# Fitting a minibinder to a Fis family transcriptional regulator

The starting design is a 67-residue helical minibinder that lies across a helix of its target, a Fis family transcriptional regulator from Micrococcaceae, and reaches the neighbouring strands and loop. All structures and binding effects described here come from computation rather than measurement.

The target sequence: MRWESLFDDLESQLQGEIAAQLREEITQSIRAEQATETLAERLEKLAGQMLRLQLGSKLEVSGRLGPLGDGYLCIDSEAADWVINLQALRRLSITAPRAGTRRCRVNRSKIKLPTLLRGIMRDRNRVQICALNGDELAEGTMGQVGKDFLVMLVHPRDEFARDSAVSEQAVIPLDAIGWVVIPKGI

The starting binder: MRFWEFLKFIYDNRGSGNDEDVIRYLVYLYRREGFEAEDAIDLFEFYSDYNGADESSKEKLESELDA

Structure prediction before any mutation:
Amino acid sequence: MRWESLFDDLESQLQGEIAAQLREEITQSIRAEQATETLAERLEKLAGQMLRLQLGSKLEVSGRLGPLGDGYLCIDSEAADWVINLQALRRLSITAPRAGTRRCRVNRSKIKLPTLLRGIMRDRNRVQICALNGDELAEGTMGQVGKDFLVMLVHPRDEFARDSAVSEQAVIPLDAIGWVVIPKGI
Amino acid sequence: MRFWEFLKFIYDNRGSGNDEDVIRYLVYLYRREGFEAEDAIDLFEFYSDYNGADESSKEKLESELDA
């Protein structure tokens, strides 16, 4: 009698159908995640990696990916730290071959841009601020960081400016900022 | 410790964070450097994302910010 063989065949077909359904559910979940992934979510997976960024028309920045925030990323380069508006990012590339041993922590940064800038201001860093297109907006120290703007205390590079009565203050909307450059060692 | 150095230390995972030390630093920023309470809470959440801070530590920070 072949009843045991028939049961084995039916059980194998059922197990195959369950496995196929699970694979389909997994595949559909992966496709949905890939289609809805944001740039910020993608960048979270690149934590600590060496990147090369193209900003504005021709500027290239290389360094290690630092903290991410709402609408910005940080780069730790040899000469400077950078705070970069994601809207100023034209292209990024992963430049260093990883040994594959650093564990990638997927973290959502909760640091808002004004909070980060207030910290930089309190450290009394001299910074350069550029627009999204790369034009310099100001160079100097920040005097105030508001909710959606900052005030730069600008000292012209010509320290012997003829109009000695006024030190320029530049009011810059945060959404006009392409990037902030924070030189190391000075 | 400079603020930027604090961020790099947390982000680089160069050492285990200590919740009490971080709270003390954030309260210092709030009381002495003019950070807002919201800023201190945001910075603590950044630290916690990297270090897994206890819920009691956040409550302690919030208590210090209300004082």
């Amino acid at each position: 009698m072949r009843w045991e063989s028939l049961f084995d065949d039916l059980e194998s077909q059922l197990q195959g159908e369950i496995a196929a359904q699970l694979r389909e559910e997994i595949t559909q979940s992966i496709r949905a995640e890939q289609a809805t992934e944001t740039l910020a979510e993608r960048l979270e997976k690149l934590a600590g990696q060496m990147l090369r960024l193209q900003l504005g028309s021709k500027l290239e920045v290389s360094g290690r990916l630092g903290p991410l925030g709402d609408g910005y990323l940080c780069i730790d380069s040899e000469a400077a730290d950078w705070v970069i508006n994601l809207q100023a990012l034209r292209r990024l590339s992963i430049t260093a071959p990883r040994a594959g041993t650093r564990r990638c922590r997927v973290n959502r940064s909760k640091i808002k841009l004004p909070t980060l800038l207030r910290g930089i201001m309190r450290d009394r860093n001299r910074v350069q601020i550029c627009a999204l297109n790369g034009d310099e907006l100001a160079e100097g120290t920040m005097g105030q960081v508001g909710k959606d703007f900052l005030v730069m205390l600008v000292h012209p590079r010509d320290e012997f400016a003829r109009d000695s009565a006024v030190s320029e203050q530049a009011v810059i909307p945060l959404d006009a900022i392409g990037w902030v450059v924070i030189p190391k060692g000075i | 410790m400079r603020f930027w150095e604090f961020l790099k230390f947390i982000y680089d995972n160069r050492g285990s964070g200590n919740d009490e030390d971080v709270i003390r630093y954030l309260v210092y920023l709030y009381r002495r450097e003019g950070f807002e309470a919201e800023d201190a809470i945001d910075l603590f959440e950044f630290y916690s994302d990297y270090n897994g801070a206890d819920e009691s530590s956040k409550e302690k920070l919030e208590s210090e910010l209300d004082a």

On the binder's first helix, Phe3 and Trp4 lie against target Leu116, Lys8 pairs with target Asp76 and Asp81, and Tyr11 rests on the strand around target Pro67. Binder Glu33 and Phe35 meet target Arg122. The third helix presents Glu38, Asp39 and Asp42 to target Lys112 and Arg118.

Each step makes one or more substitutions in the parent, the best binder so far, and is judged against it.

## Along the target's helix

Are Phe3→Glu, Glu33→Asp, Asp39→Glu and Asp42→Gly together harmful or helpful to the complex? Very harmful, by prediction, and the binder no longer settles into a reliable position. In the parent, Phe3 covers target Leu116 and Gly119, while Asp42 forms a salt bridge with target Lys112. Putting a charge on that nonpolar patch could be costly, as could a flexible glycine within a helix, but the four substitutions cannot be judged separately.

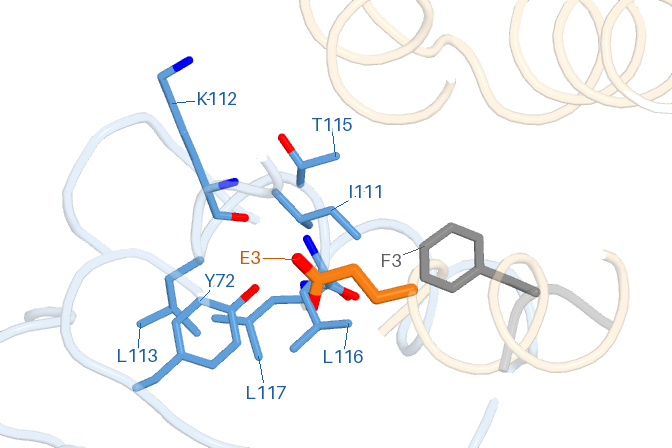
Phe3→Glu, overlaid on the parent's pose near target Thr115 and Leu116, with the old side chain gray, the new one orange and target residues blue. Here and below, any dashes link polar atoms that lie close in one sampled model; the text counts only contacts that most of the models share.

Does Phe3→Ala alone hurt binding? Yes, predicted binding falls sharply, with no dependable docking arrangement. The parent's contact between this position and target Asp123 uses the backbone, which alanine retains, so the likely loss is the ring. Target Gly119 has no side chain, and a methyl group probably cannot fill the space above it and Leu116.

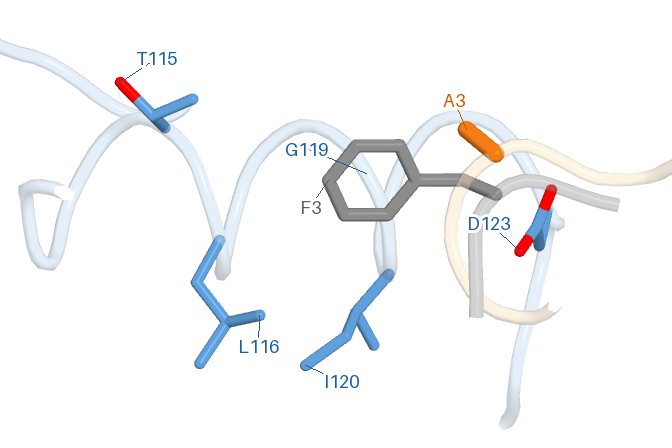
Phe3→Ala beside target Leu116, Gly119 and Asp123.

Does Asp39→Phe make the binder stickier? No, it is predicted to be less sticky. Aspartate hydrogen-bonds to target Thr115 and forms a salt bridge with target Arg118, whereas phenylalanine only leans on Thr115. Binder Leu7 gains contact with target Pro67, but Glu38 loses its pairing with target Lys112, and Glu33 and Phe35 lose some packing. The site appears to value an acid over nonpolar bulk.

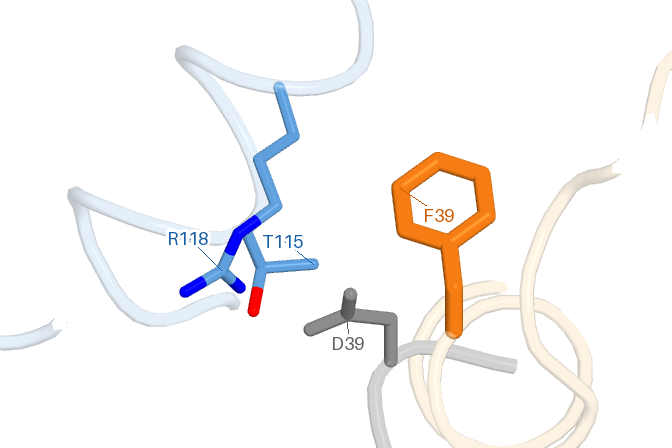
Asp39→Phe next to target Thr115 and Arg118.

Is the pair Lys8→Arg and Phe35→Arg harmful or helpful? It is computed to be severely harmful, leaving the binder's placement uncertain. Arginine preserves the charge that lets Lys8 pair with target Asp76 and Asp81, though its shape differs. At position 35, it replaces a ring lying against target Gly119 and Arg122 with a positive charge. Repulsion there is plausible, but either substitution could be responsible.

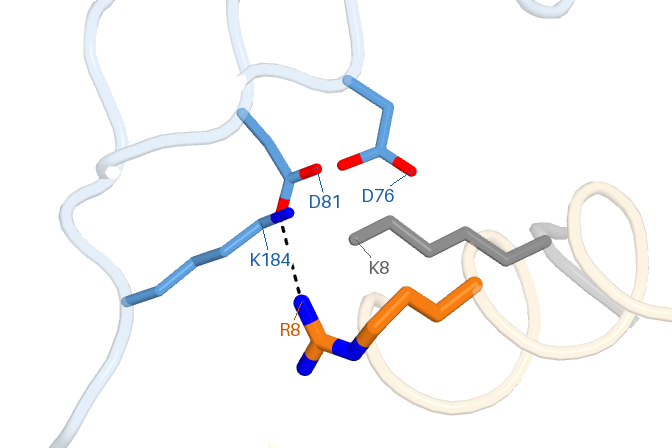
Lys8→Arg among target Asp76, Asp81 and Lys184.

Do Glu33→Ile and Phe35→Ile hurt binding? Yes, badly in the prediction, which finds no convincing complex. Both original residues touch target Arg122, and Glu33 also makes a backbone hydrogen bond to it. Isoleucine offers neither a negative charge nor a flat face, and its branching near the backbone may disturb the turn out of the binder's second helix.

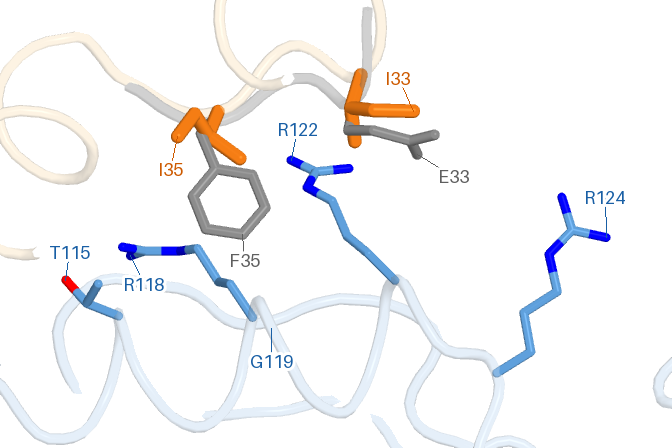
Glu33→Ile and Phe35→Ile near target Arg118, Gly119 and Arg122.

Do Phe3→Leu and Asp39→Asn make the binder stickier? No, it is expected to be far less sticky, and its position becomes unclear. Both look like mild changes. Yet leucine lacks the ring that covers target Leu116 and Gly119, and asparagine cannot form a salt bridge with target Arg118. Shape, charge or both may account for the drop.

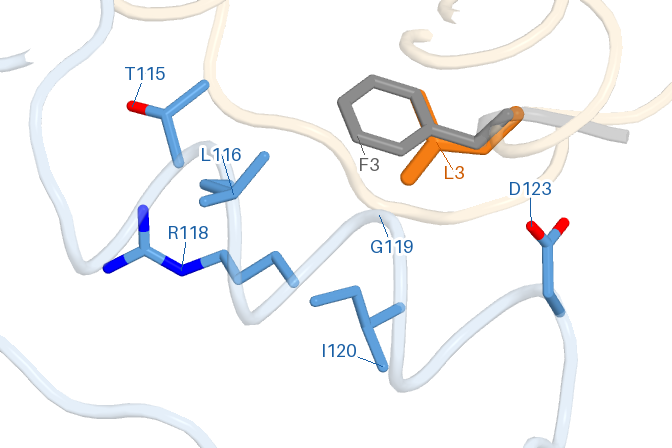
Phe3→Leu, overlaid on the parent's pose by target Leu116, Gly119 and Ile120.

## The basic loop and its surroundings

Are Asp42→Trp and Asp49→Lys harmful or helpful? The modelled effect is strongly harmful, with no trustworthy fit to the target. Asp42 gives up its salt bridge to target Lys112, and position 49, which rests on target Asn107, turns positive. Since this target loop is rich in lysine and arginine, the combined shift in charge probably suits it poorly.

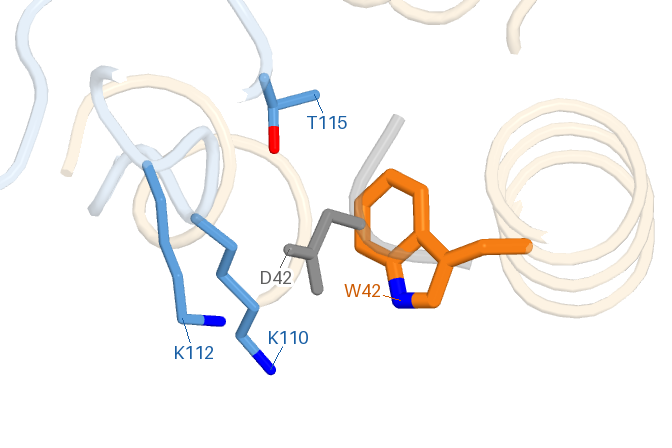
Asp42→Trp, overlaid on the parent's pose near target Lys110, Lys112 and Thr115.

Does Asp42→Glu hurt binding? No, it is predicted to help, and this design becomes the parent. The salt bridge to target Lys112 gives way to hydrogen bonds with that residue's backbone and with Thr115, plus packing against Ile111, Lys112 and Thr115. The extra methylene seems to let the acid reach the start of the target's helix, where backbone NH groups often welcome a negative charge. Binder Arg14 and Asp49 also gain contact with target Arg105 and Ser109, respectively.

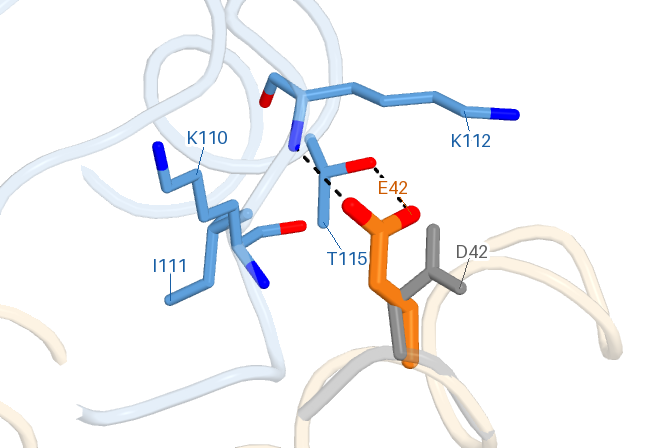
Asp42→Glu beside target Ile111, Lys112 and Thr115.

Does Phe3→Arg make the new parent stickier? No, predicted binding is much weaker, and no well-defined complex emerges. Arginine is large, but it is flexible and charged, an unlikely substitute for a ring on target Leu116 and Gly119. Taken with the alanine result, this suggests that the position needs bulk of a nonpolar kind.

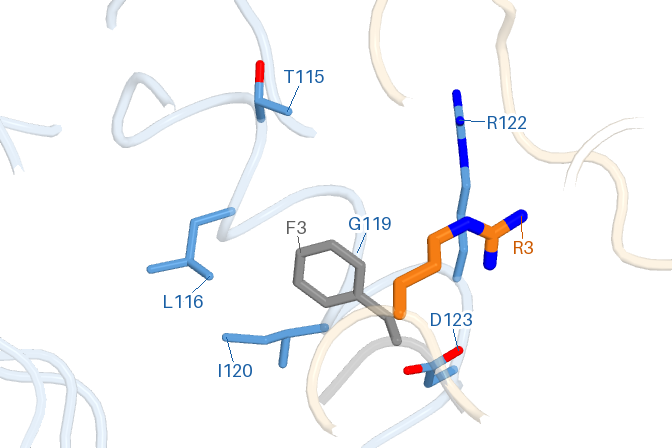
Phe3→Arg near target Leu116, Gly119 and Asp123.

Is Phe46→Ile harmful or helpful? Harmful, according to the prediction. Phenylalanine spans target Pro67 and Ile111, while isoleucine keeps Ile111 but trades Pro67 for Ser109 and Lys110. Binder Leu7 and Asp49 pick up contacts, but Tyr11 loses hydrogen bonds to the backbone of target Gly48 and Leu65. The ring may help seat the binder on the strand and loop at once.

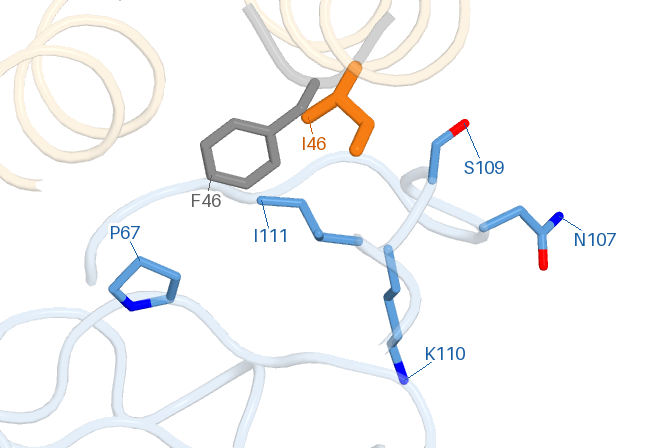
Phe46→Ile among target Pro67, Ser109, Lys110 and Ile111.

Do Leu7→Ala and Tyr50→Met hurt binding? Yes, the computed loss is large, and the binder has no clear resting place. Leu7 only grazes target Ile111 and Leu116, and Tyr50 rests on target Asn107. Such modest contacts do not explain the size of the drop, though either residue might also support the binder's own fold.

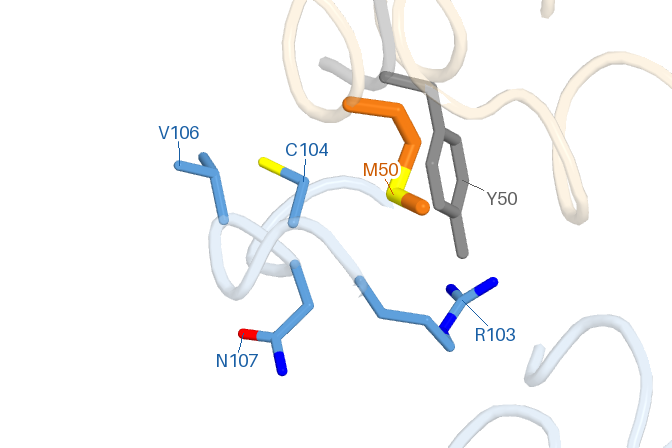
Tyr50→Met near target Arg103, Val106 and Asn107.

## The strands and the surface beside them

Do Trp4→Tyr and Arg14→Trp make the binder stickier? No, the pair is predicted to weaken binding. Trp4 fills a pocket formed by target Cys74, Val83, Leu116, Ile120 and Ile182, and hydrogen-bonds to Asp81. Tyrosine keeps only packing against Cys74 and Asp81. The new Trp14 removes a like-charge encounter with target Arg105 and lies against Ala47, Arg103 and Arg105, while backbone hydrogen bonds shift elsewhere. The underfilled pocket is a likely cost, though it is not tested alone.

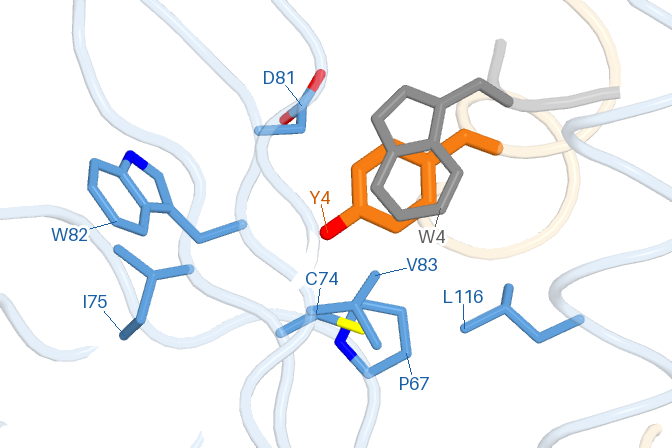
Trp4→Tyr by target Cys74, Asp81, Val83 and Leu116.

Are Glu33→Thr, Asp39→Gln, Glu42→Tyr and Leu43→Ser harmful or helpful? Together they are predicted to be very harmful, and the docking becomes unreliable. They remove acids near target Arg122, Arg118 and Lys112, along with the leucine that covers target Ile111 and Thr115. Charge matching and packing probably both suffer, with no way to apportion the loss.

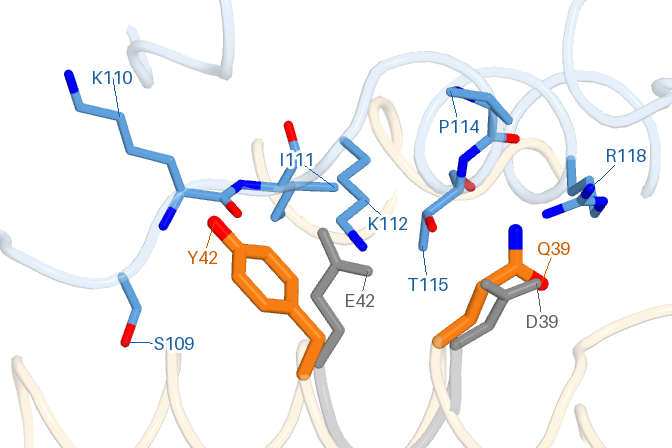
Glu42→Tyr and Asp39→Gln, overlaid on the parent's pose near target Lys112, Thr115 and Arg118.

Do Tyr11→Phe and Asp49→Ser hurt binding? No, predicted binding improves, and both pass into the next parent. Phe11 loses tyrosine's hydrogen bonds to the backbone of target Gly48, Leu65 and Gly66, but still lies on Ala47, Leu65, Gly66 and Pro67. The hydroxyl therefore looks dispensable. Ser49 lets go of target Asn107 and stays hydrogen-bonded to Arg108 and Ser109, while binder Arg14 stops pressing against target Arg105. Either substitution could supply the gain.

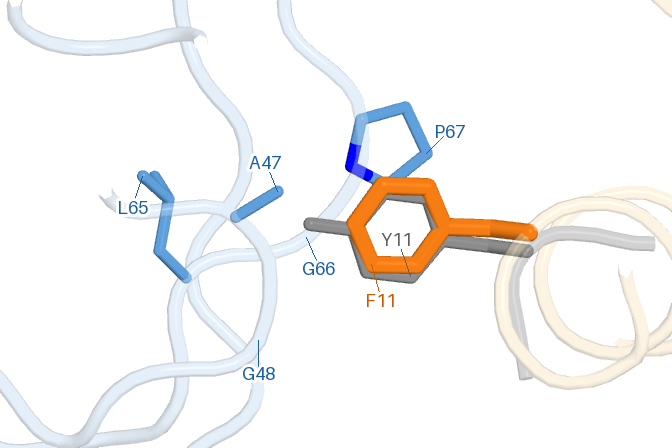
Tyr11→Phe against target Ala47, Gly48, Leu65, Gly66 and Pro67.

Do Phe3→Asp, Trp4→Leu, Asp39→Gln and Glu45→His make the binder stickier? No, it is modelled as far less sticky, without a credible bound arrangement. Glu45 only brushes target Ser109, but the other changes remove the neighbouring rings on target Leu116 and the salt bridge to Arg118. The result fits earlier losses at those sites without singling one out.

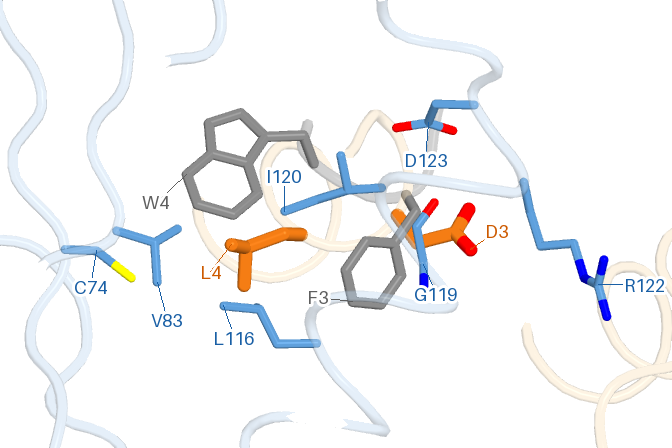
Trp4→Leu and Phe3→Asp, overlaid on the parent's pose near target Val83, Leu116, Gly119 and Ile120.

## Around the rim of the interface

Is Tyr25→Phe harmful or helpful? It comes out as harmful in the prediction. Neither side chain at this position in the binder's second helix makes lasting contact with the target. Binder Arg2 swaps packing against target Asp123 for a backbone hydrogen bond, which does little to explain the decline.

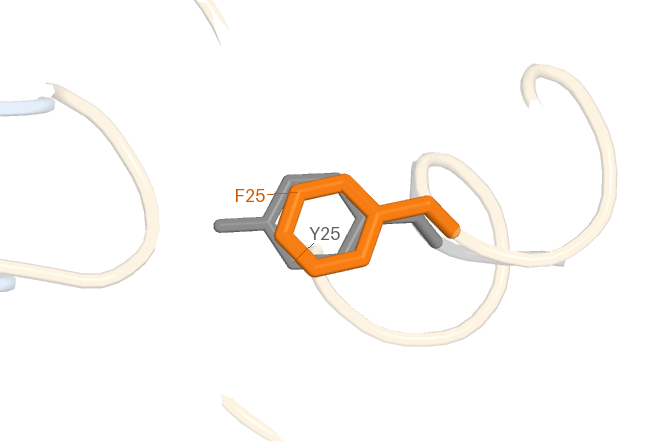
Tyr25→Phe, with no target residue close enough to be drawn.

Does Arg2→Ser hurt binding? No, predicted binding is essentially unchanged, and the parent stays as it is. Arginine rests against target Asp123, whereas serine hardly reaches it. That contact, near the binder's N-terminus, apparently contributes little.

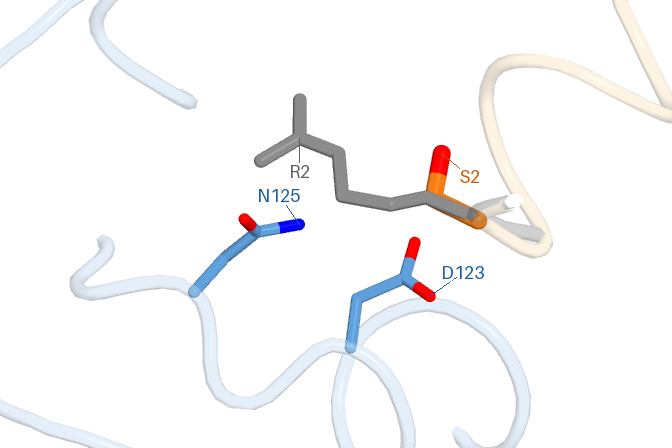
Arg2→Ser near target Asp123 and Asn125.

Do Arg2→Ser, Tyr25→Phe, Asp39→Glu and Ser48→Ala together make the binder stickier? Yes, it is predicted to be stickier, and all four are kept. Glu39 loses the hydrogen bond to target Thr115 but still packs there, and it now lies along Arg118 while keeping the salt bridge. Ser2 only skims target Asp123, and positions 25 and 48 stay off the interface, although alanine may steady the third helix. Binder Phe11 gains contact with target Gly48, and Gly34 loses a backbone hydrogen bond to target Arg122. Since Arg2→Ser was neutral alone and Tyr25→Phe unfavorable, the gain may come from Glu39, Ala48 or the combination.

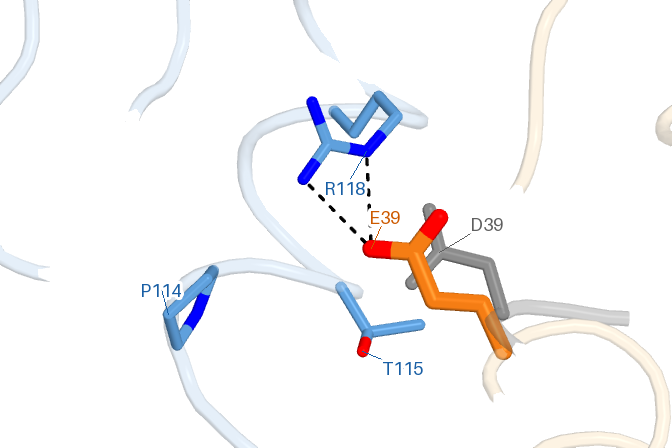
Asp39→Glu beside target Pro114, Thr115 and Arg118.

## The whole interface

That design is the best overall, with far better predicted binding than the start and a confidently modelled interface. It carries Arg2→Ser, Tyr11→Phe, Tyr25→Phe, Asp39→Glu, Asp42→Glu, Ser48→Ala and Asp49→Ser.

The final binder: MSFWEFLKFIFDNRGSGNDEDVIRFLVYLYRREGFEAEEAIELFEFYASYNGADESSKEKLESELDA

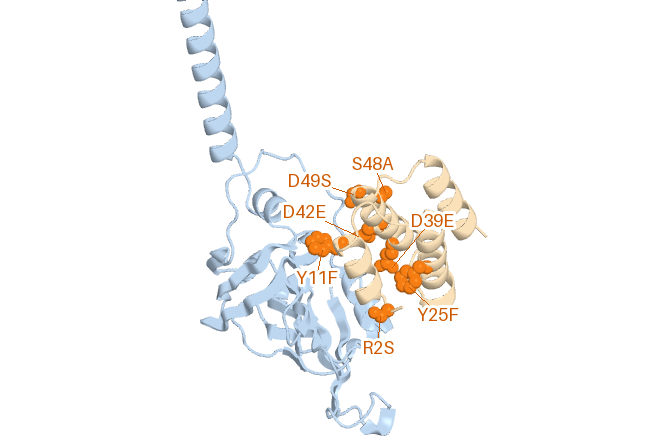
The final complex, with the target pale blue, the binder pale orange and side chains that differ from the start shown as orange spheres.

The predictions favor aromatic rings on this target's nonpolar surfaces. The clearest cases are binder Phe3 over target Leu116 and Gly119, and Phe46 between target Pro67 and Ile111. Trp4 in the pocket by target Val83 and Ile120 also looks important, though it was only changed alongside other residues. At binder position 11, a ring without a hydroxyl appears sufficient.

Around those rings, the predictions favor acids facing the target's basic helix and loop. Glutamate at binder position 42 does better than aspartate, reaching target Thr115 and the Lys112 backbone, and position 39 suits an acid that pairs with target Arg118. The best design also retains Lys8 opposite target Asp76 and Asp81, Glu33 and Phe35 along the target's helix, and Leu43 on target Ile111, with Ser49 hydrogen-bonding to the loop.

The predictions argue against small or charged residues at position 3, shrinking the rings at 4 and 46, and removing the acids at 39 and 42. Adding positive charge opposite the target's arginines and lysines also looks risky, although that evidence comes only from combined substitutions.